The target was a DUF2513 domain-containing protein from Paenibacillus.

Target sequence: MKRNMDIVRDLLLLTESLGPEGEHPQKVPYKSSWIDGVDDIEFYYHVRILEEAGFISTYHLNREFDFDTNTAGPEKYYPVTLTWQGHEFLDSIRDNNSWEKVKNSLGKNLSTVPVAVLATVTTEMAKEWALKKLGLK

Starting nanobody, numbered sequentially: QVQLVESGGGLVQPGGSLRLSCAASRSLSDFLSVGWYRQAPGKERESVASHMIDGRTNYADSVKGRFTISRDNAKNTVYLQMNSLKPEDTAVYYCTTKDLETGEYSWGQGTQVTVSS

Predicted starting complex, target first:
């Protein structure tokens, strides 16, 4: 499954807006209904890769195995917080104009670069843009 | 369940302004989004504006630059400021919410907006 960077941005914005209650998980788990047109497989794929990349912190309950159907129950992830890296990346793409610039600059590479590399590139692009706005370049 | 009560509709001349209000019976933080739909006679309901819990707003192309959605969390109230009104804006306007936990939509009873000279 390829990354969808619009889903990534949506998840970062939503995770930030829920806020931390200290170090405790939020009471409502991540729900695929938060993003229109995204099924559970694609939605939770993005939650997992964002946590793996260190952009979000989550708490998840162990699945119980259902011996009648030979399956585990749905995985439940609870938002805890954005990490420092998550905040820095989100801040570089938060503004719609900046987000469109990142998408246009990376083009087809937007979904294939490692998430950590993407964070570095977007930070440098946001830095250059900010310097131009302040008249320092 | 949530109860949604719209107010502020009425008759206005083209180029005029109206401000719609929607009072919710629950905290607005319970909703992924709050927003406004409208339905003109003989047409399907269409999204007009929405306000996400994360602060993002969305507008139909036909109202961009003329309508502004806002919310007052302390009053559990959603607003739609409608400026430069056109006859094409004539419709029943419905307040809507999407529940954060269940994903279910709730709707108000609607308020009539009529733009006529």
């Amino acid at each position: 499954m390829k990354r969808n960077m619009d889903i990534v941005r949506d998840l970062l914005l939503l995770t930030e807006s829920l806020g931390p209650e200290g170090e405790h998980p939020q009471k409502v788990p991540y729900k695929s209904s938060w993003i229109d047109g995204v099924d559970d497989i694609e939605f939770y794929y993005h939650v997992r890769i964002l946590e793996e990349a260190g952009f979000i912190s989550t708490y998840h309950l162990n699945r119980e195995f259902d011996f009648d159907t030979n399956t585990a129950g749905p995985e439940k992830y609870y938002p805890v917080t954005l990490t420092w890296q998550g905040h820095e990346f989100l801040d570089s793409i938060r503004d719609n104009n900046s987000w469109e610039k990142v998408k246009n600059s990376l083009g087809k590479n937007l979904s294939t670069v490692p998430v950590a590399v993407l964070a570095t590139v977007t930070t440098e692009m946001a830095k250059e843009w900010a310097l131009k706005k302040l008249g320092l370049k | 369940q949530v109860q949604l009560v719209e107010s502020g509709g009425g008759l206005v001349q083209p180029g005029g302004s109206l401000r719609l209000s929607c009072a919710a019976s629950r905290s607005l933080s319970d909703f992924l989004s709050v927003g406004w739909y409208r339905q003109a006679p003989g047409k399907e309901r269409e999204s007009v504006a929405s306000h996400m819990i994360d602060g993002r707003t969305n507008y139909a192309d036909s109202v961009k630059g003329r309508f502004t959605i806002s919310r007052d969390n302390a009053k559990n109230t959603v607003y739609l400021q409608m400026n430069s009104l056109k006859p094409e804006d004539t419709a029943v306007y419905y307040c809507t919410t999407k529940d954060l936990e269940t994903g279910e939509y709730s709707w108000g009873q609607g308020t009539q907006v009529t733009v006529s000279s």

Nothing was measured in an experiment, so all structures and binding outcomes here are model predictions.

Round 1 combined L32V and M52L and gave a better predicted binder. In CDR1, V32 lay against target W34 just as L32 had, so the shorter hydrophobic side chain was enough to keep that contact. In CDR2, M52 had only grazed target L14, and L52 made no lasting contact. These contacts did not explain the gain. Both substitutions entered the baseline.

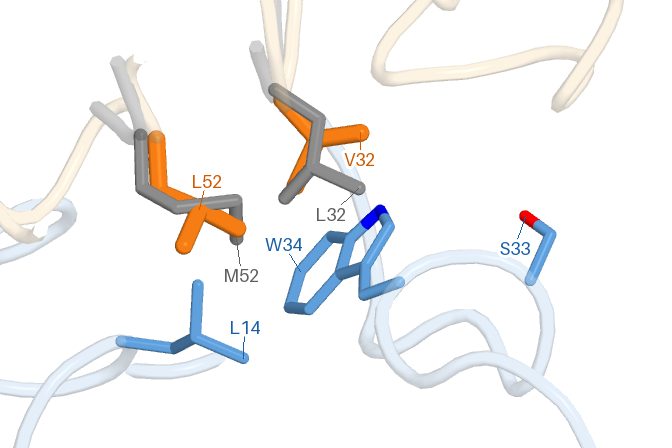
L32V and M52L near target L14, S33 and W34, with old side chains gray, new ones orange and target residues blue. The close-ups each come from a single predicted structure, whose polar contacts are dashed; some don't hold up in repeat predictions, and the text doesn't count them.

Round 2 tried I53V with L100F, and the variant was a far poorer predicted binder. It could not be placed reliably on the target. In CDR3, L100 had packed against target V28 and W34 and hydrogen-bonded to W34 through its backbone, while I53 in CDR2 had brushed target L14, S17 and L18. A rigid aromatic ring may have fitted badly where leucine sat, though shortening I53 could also have mattered. Neither substitution was kept.

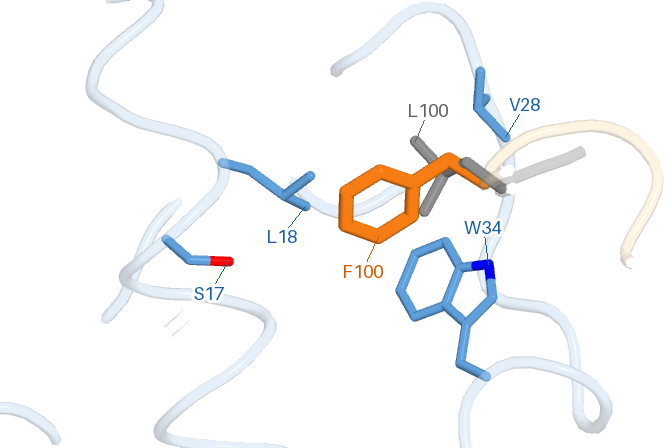
L100F with target S17, L18, V28 and W34.

In round 3, S33T and E101Q produced a better predicted binder. Binder position 33, in CDR1, had no stable target contact before or after. In CDR3, Q101 kept the packing of E101 against target V28 and added a backbone hydrogen bond to target K31. Elsewhere, binder S29 gained a backbone hydrogen bond to target Q26, and I53 and L100 gained packing against target L18 and Q26 respectively, while D54 lost its packing against target L14.

A neutral amide may have sat more comfortably than a carboxylate beside the nonpolar target V28, but the two substitutions were not tested separately. This design became the baseline.

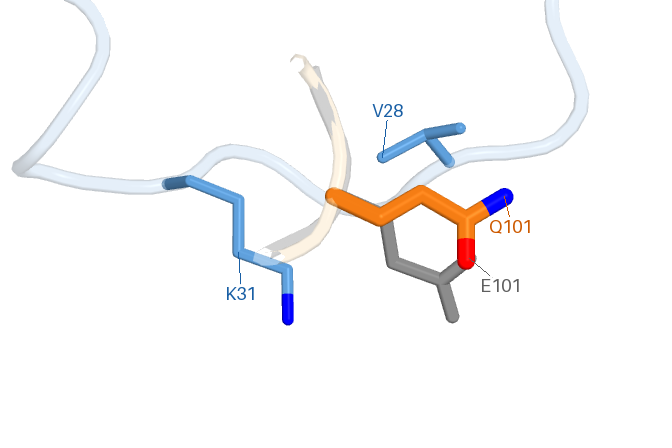
E101Q with target V28 and K31.

Round 4 paired I53L with G103F, making a far poorer predicted binder. Its position on the target was uncertain. Baseline I53 had rested against target L18 and H24, with a backbone hydrogen bond to H24, and G103 in CDR3 had skimmed target S33. Leucine branches farther from the backbone than isoleucine and may have fitted less well, while replacing glycine could have restricted the loop. The baseline stayed.

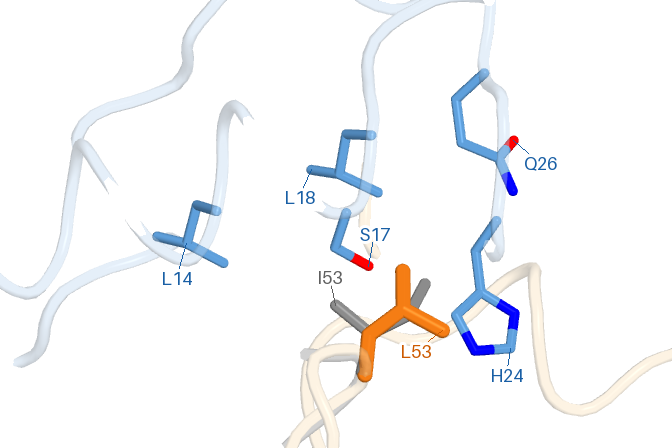
I53L laid onto the baseline pose, with target L14, S17, L18, H24 and Q26.

D54E and L100D followed in round 5 and yielded a much poorer predicted binder. No dependable complex emerged. In CDR2, D54 had packed against target L13, and glutamate lengthened it while keeping the charge. L100 had contacted target L18, Q26, V28 and W34, a largely hydrophobic patch where a charged aspartate would probably be costly to bury. The pair was discarded.

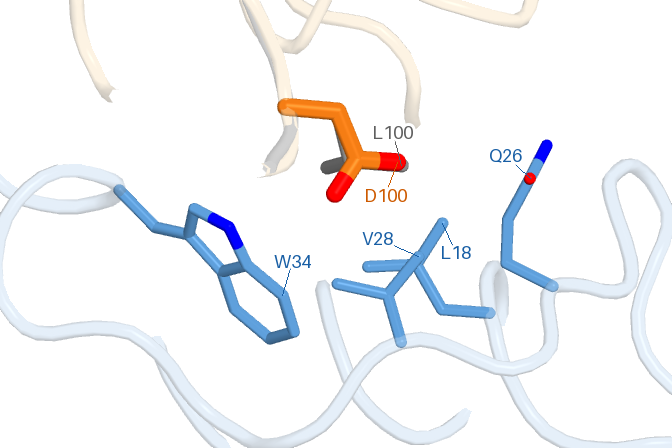
L100D laid onto the baseline pose, with target L18, Q26, V28 and W34.

With D54Y and R56Q, round 6 gave a far poorer predicted binder. The model found no convincing placement. In CDR2, R56 had packed against target D10 and L13 and formed a salt bridge with D10, despite the like charge of target R9 nearby. Glutamine could not supply that charge pairing, and tyrosine put much more bulk where D54 had met target L13. Neither was carried forward.

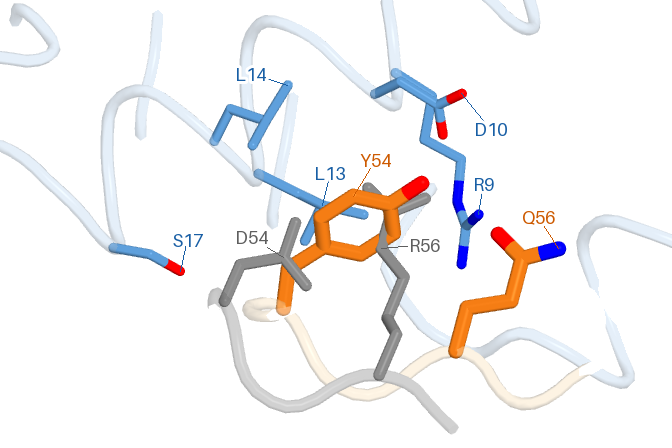
D54Y and R56Q with target R9, D10, L13, L14 and S17.

The round 7 variant, D54T with K98H, was a much poorer predicted binder. Its binding geometry was unresolved. In CDR3, K98 had formed a salt bridge with target D36, packed against target S33 and hydrogen-bonded to that residue's backbone. Histidine, shorter and mostly uncharged, probably could not do all this, although threonine also changed the shape and charge facing target L13. The baseline was retained.

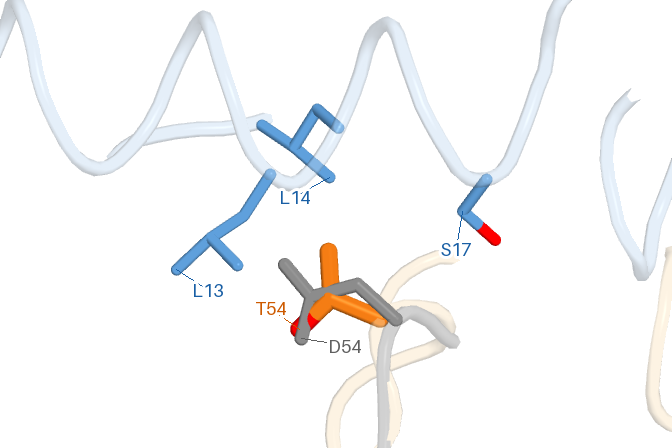
D54T laid onto the baseline pose, with target L13, L14 and S17.

Round 8 introduced R56V and G103S, and a far poorer predicted binder resulted. It lacked a trustworthy pose. Valine had neither the reach nor the charge to bridge to target D10 as R56 had. Serine added only a small side chain near target S33, but even that could have limited the backbone angles available to glycine. Both were dropped.

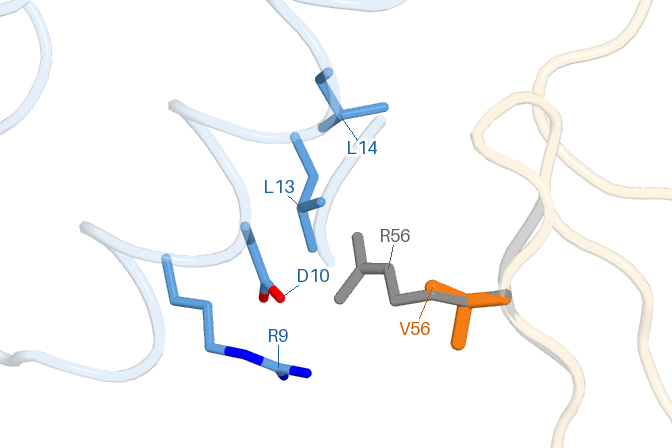
R56V laid onto the baseline pose, with target R9, D10, L13 and L14.

In round 9, S29G and L100A made the nanobody a much poorer predicted binder. No clear arrangement with the target was found. Alanine stayed nonpolar but was probably too small to span target L18, Q26, V28 and W34. S29 in CDR1 had bonded to target Q26 through its backbone, which glycine could in principle still do, though with a looser loop. The baseline did not change.

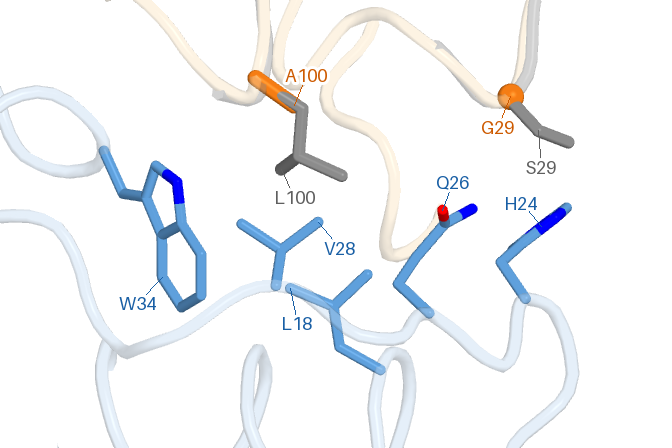
L100A and S29G laid onto the baseline pose, with target L18, H24, Q26, V28 and W34.

Round 10 tested L100N with Y105I and returned a far poorer predicted binder. The complex could not be modelled with confidence. Asparagine resembles leucine in outline but is polar, so it was probably a weak partner for target L18, V28 and W34. Y105 in CDR3 had made only glancing contact with target D36, which left the effect of isoleucine unclear. The pair was set aside.

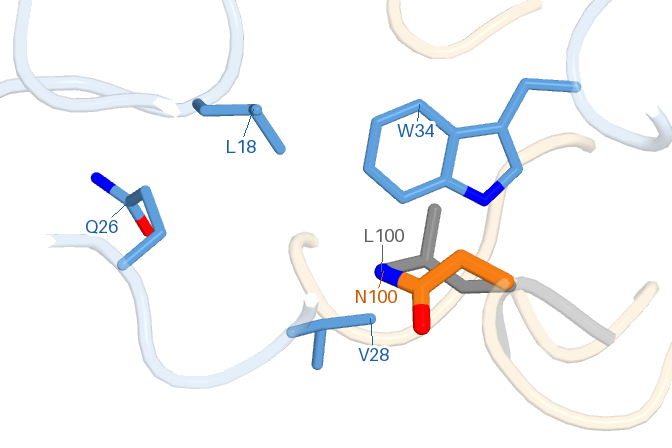
L100N with target L18, Q26, V28 and W34.

G103L and Y105Q, in round 11, gave a much poorer predicted binder. The variant had no reliable placement, although the original residues had only brushed target S33 and D36 respectively. Such light contacts did not account for the loss. One or both residues may instead have supported the shape of CDR3. Neither substitution was adopted.

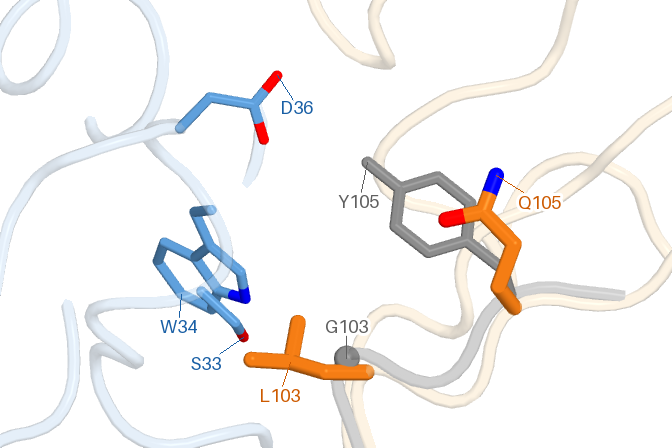
G103L and Y105Q laid onto the baseline pose, with target S33, W34 and D36.

Round 12 brought R56M and L100V together in a far poorer predicted binder. Its pose remained uncertain. Methionine offered a long chain for packing against target L13 but no charge for target D10. Valine, one carbon smaller than leucine, may not have reached across the patch around target W34. The baseline stood.

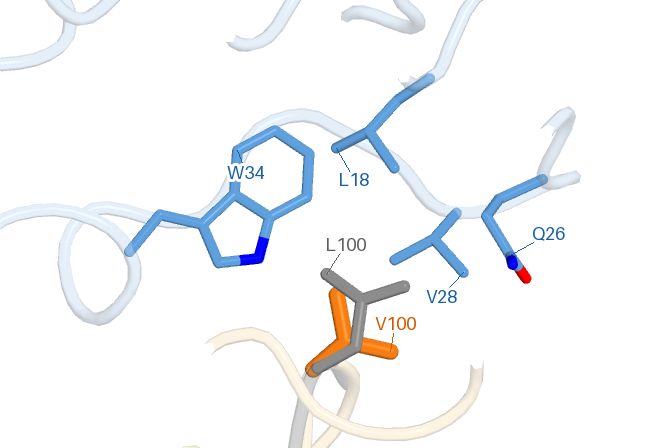
L100V laid onto the baseline pose, with target L18, Q26, V28 and W34.

In round 13, I53L with N58D was a much poorer predicted binder. The nanobody shifted on the target. Where I53 had packed against target L18 and H24 and hydrogen-bonded to H24, L53 only grazed target S17 and L18. Binder S29 lost its bond to target Q26, and L100 lost its packing against target L18 and Q26. Position 58 in CDR2 had no stable contact in either form. This pointed toward isoleucine's shape helping to seat the nanobody, though the added charge could have contributed. Both were rejected.

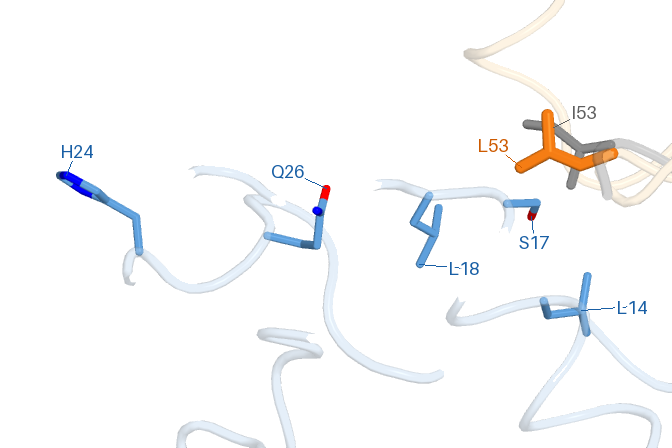
I53L with target L14, S17, L18, H24 and Q26.

Round 14 combined D54F and R56V, giving a far poorer predicted binder. No credible complex was obtained. Both substitutions made CDR2 more hydrophobic near target L13, which might seem to suit a leucine. However, they removed the charge that had paired with target D10 and put a large ring in place of the compact D54. The baseline was kept.

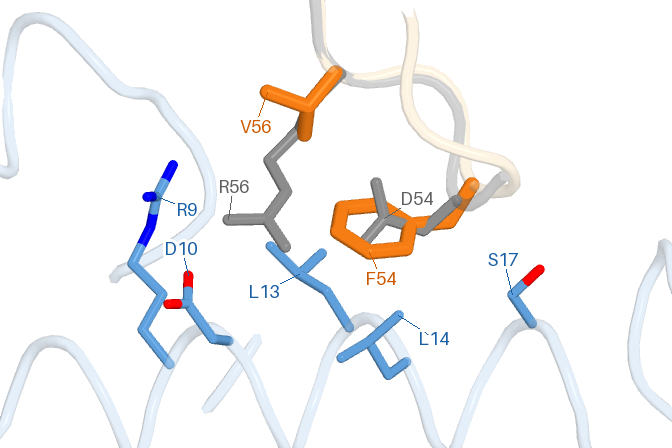
D54F and R56V laid onto the baseline pose, with target R9, D10, L13, L14 and S17.

I53Y and Q101Y made round 15's variant a much poorer predicted binder. The model could not settle its position. I53 had fitted against target L18 and H24, and Q101 against target V28, each also making a backbone hydrogen bond. A bulky tyrosine at either site may have held the backbone away from its partner. Neither was retained.

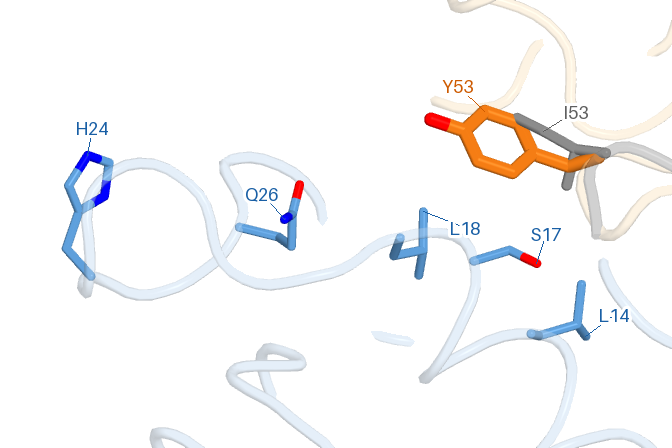
I53Y with target L14, S17, L18, H24 and Q26.

Round 16 restored two starting residues through V32L and Q101E, and the result was a far poorer predicted binder. L32 still packed against target W34 and E101 against target V28, but the backbone bond to target K31 disappeared. So did the bond from S29 to target Q26, and the packing of I53 against target L18 and of R56 against target D10. Since binder T33 and L52 were still present, V32, Q101 or both apparently mattered to the earlier gains. The baseline kept both.

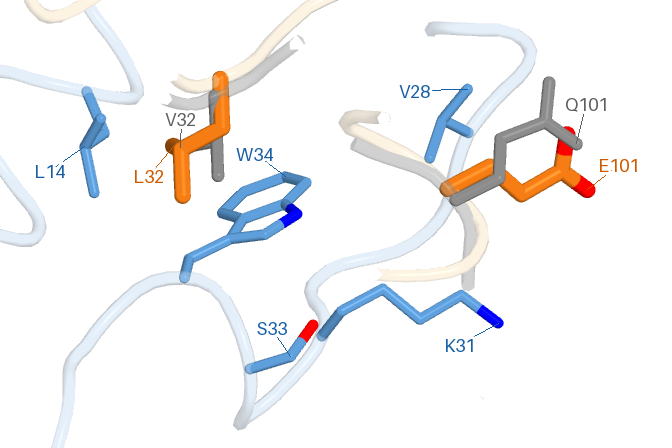
V32L and Q101E with target L14, V28, K31, S33 and W34.

Round 17 paired D54N with L100D and produced a much poorer predicted binder. It had no well-defined pose. Asparagine preserved the approximate size of D54 beside target L13 while removing its charge. As in round 5, aspartate facing the hydrophobic patch at target W34 was the likelier cause, though it was never tested alone. The baseline remained.

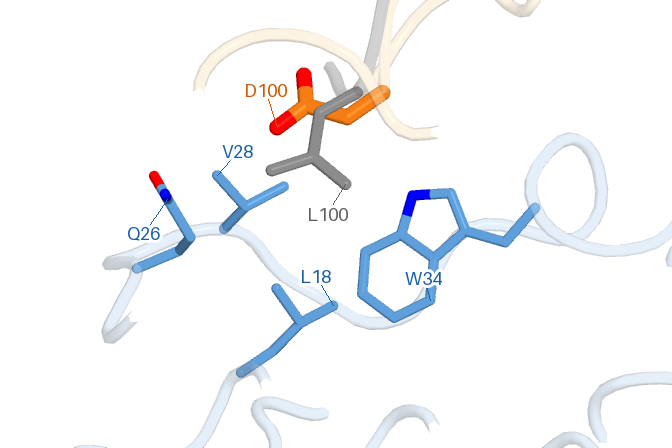
L100D laid onto the baseline pose, with target L18, Q26, V28 and W34.

The best design overall came from round 3 and carried L32V, S33T, M52L and E101Q. It was a far better predicted binder than the starting nanobody, with an interface modelled at moderate confidence.

Final sequence: QVQLVESGGGLVQPGGSLRLSCAASRSLSDFVTVGWYRQAPGKERESVASHLIDGRTNYADSVKGRFTISRDNAKNTVYLQMNSLKPEDTAVYYCTTKDLQTGEYSWGQGTQVTVSS

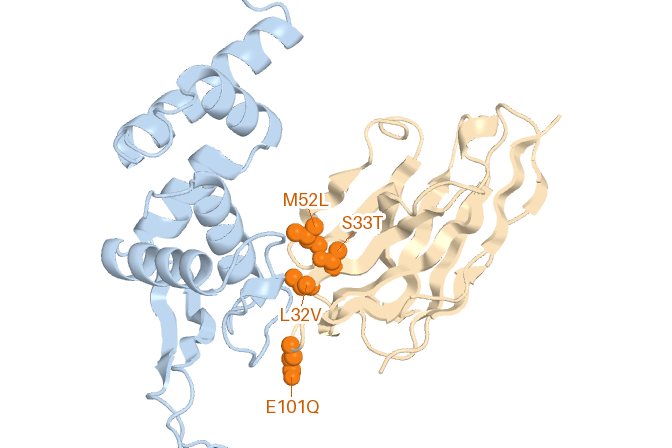
The final complex, with the target pale blue, the binder pale orange and side chains that differ from the start as orange spheres.

Against this target, the predictions favored closely fitted aliphatic side chains: L100 across target L18, Q26, V28 and W34, I53 against target L18 and H24, and V32 against target W34. They also favored long, positive side chains at R56 and K98 to pair with target D10 and D36, compact D54 beside target L13, and neutral Q101 beside target V28. Backbone hydrogen bonds from binder S29, I53, L100 and Q101 to target Q26, H24, W34 and K31 completed the interface.

The predictions argued against smaller, aromatic, polar or acidic replacements for L100, reshaping I53 or D54, removing either positive charge, and disturbing G103 or Y105. Because every round changed two residues, these preferences remained inferences, best supported at position 100, where many different replacements all accompanied large predicted losses.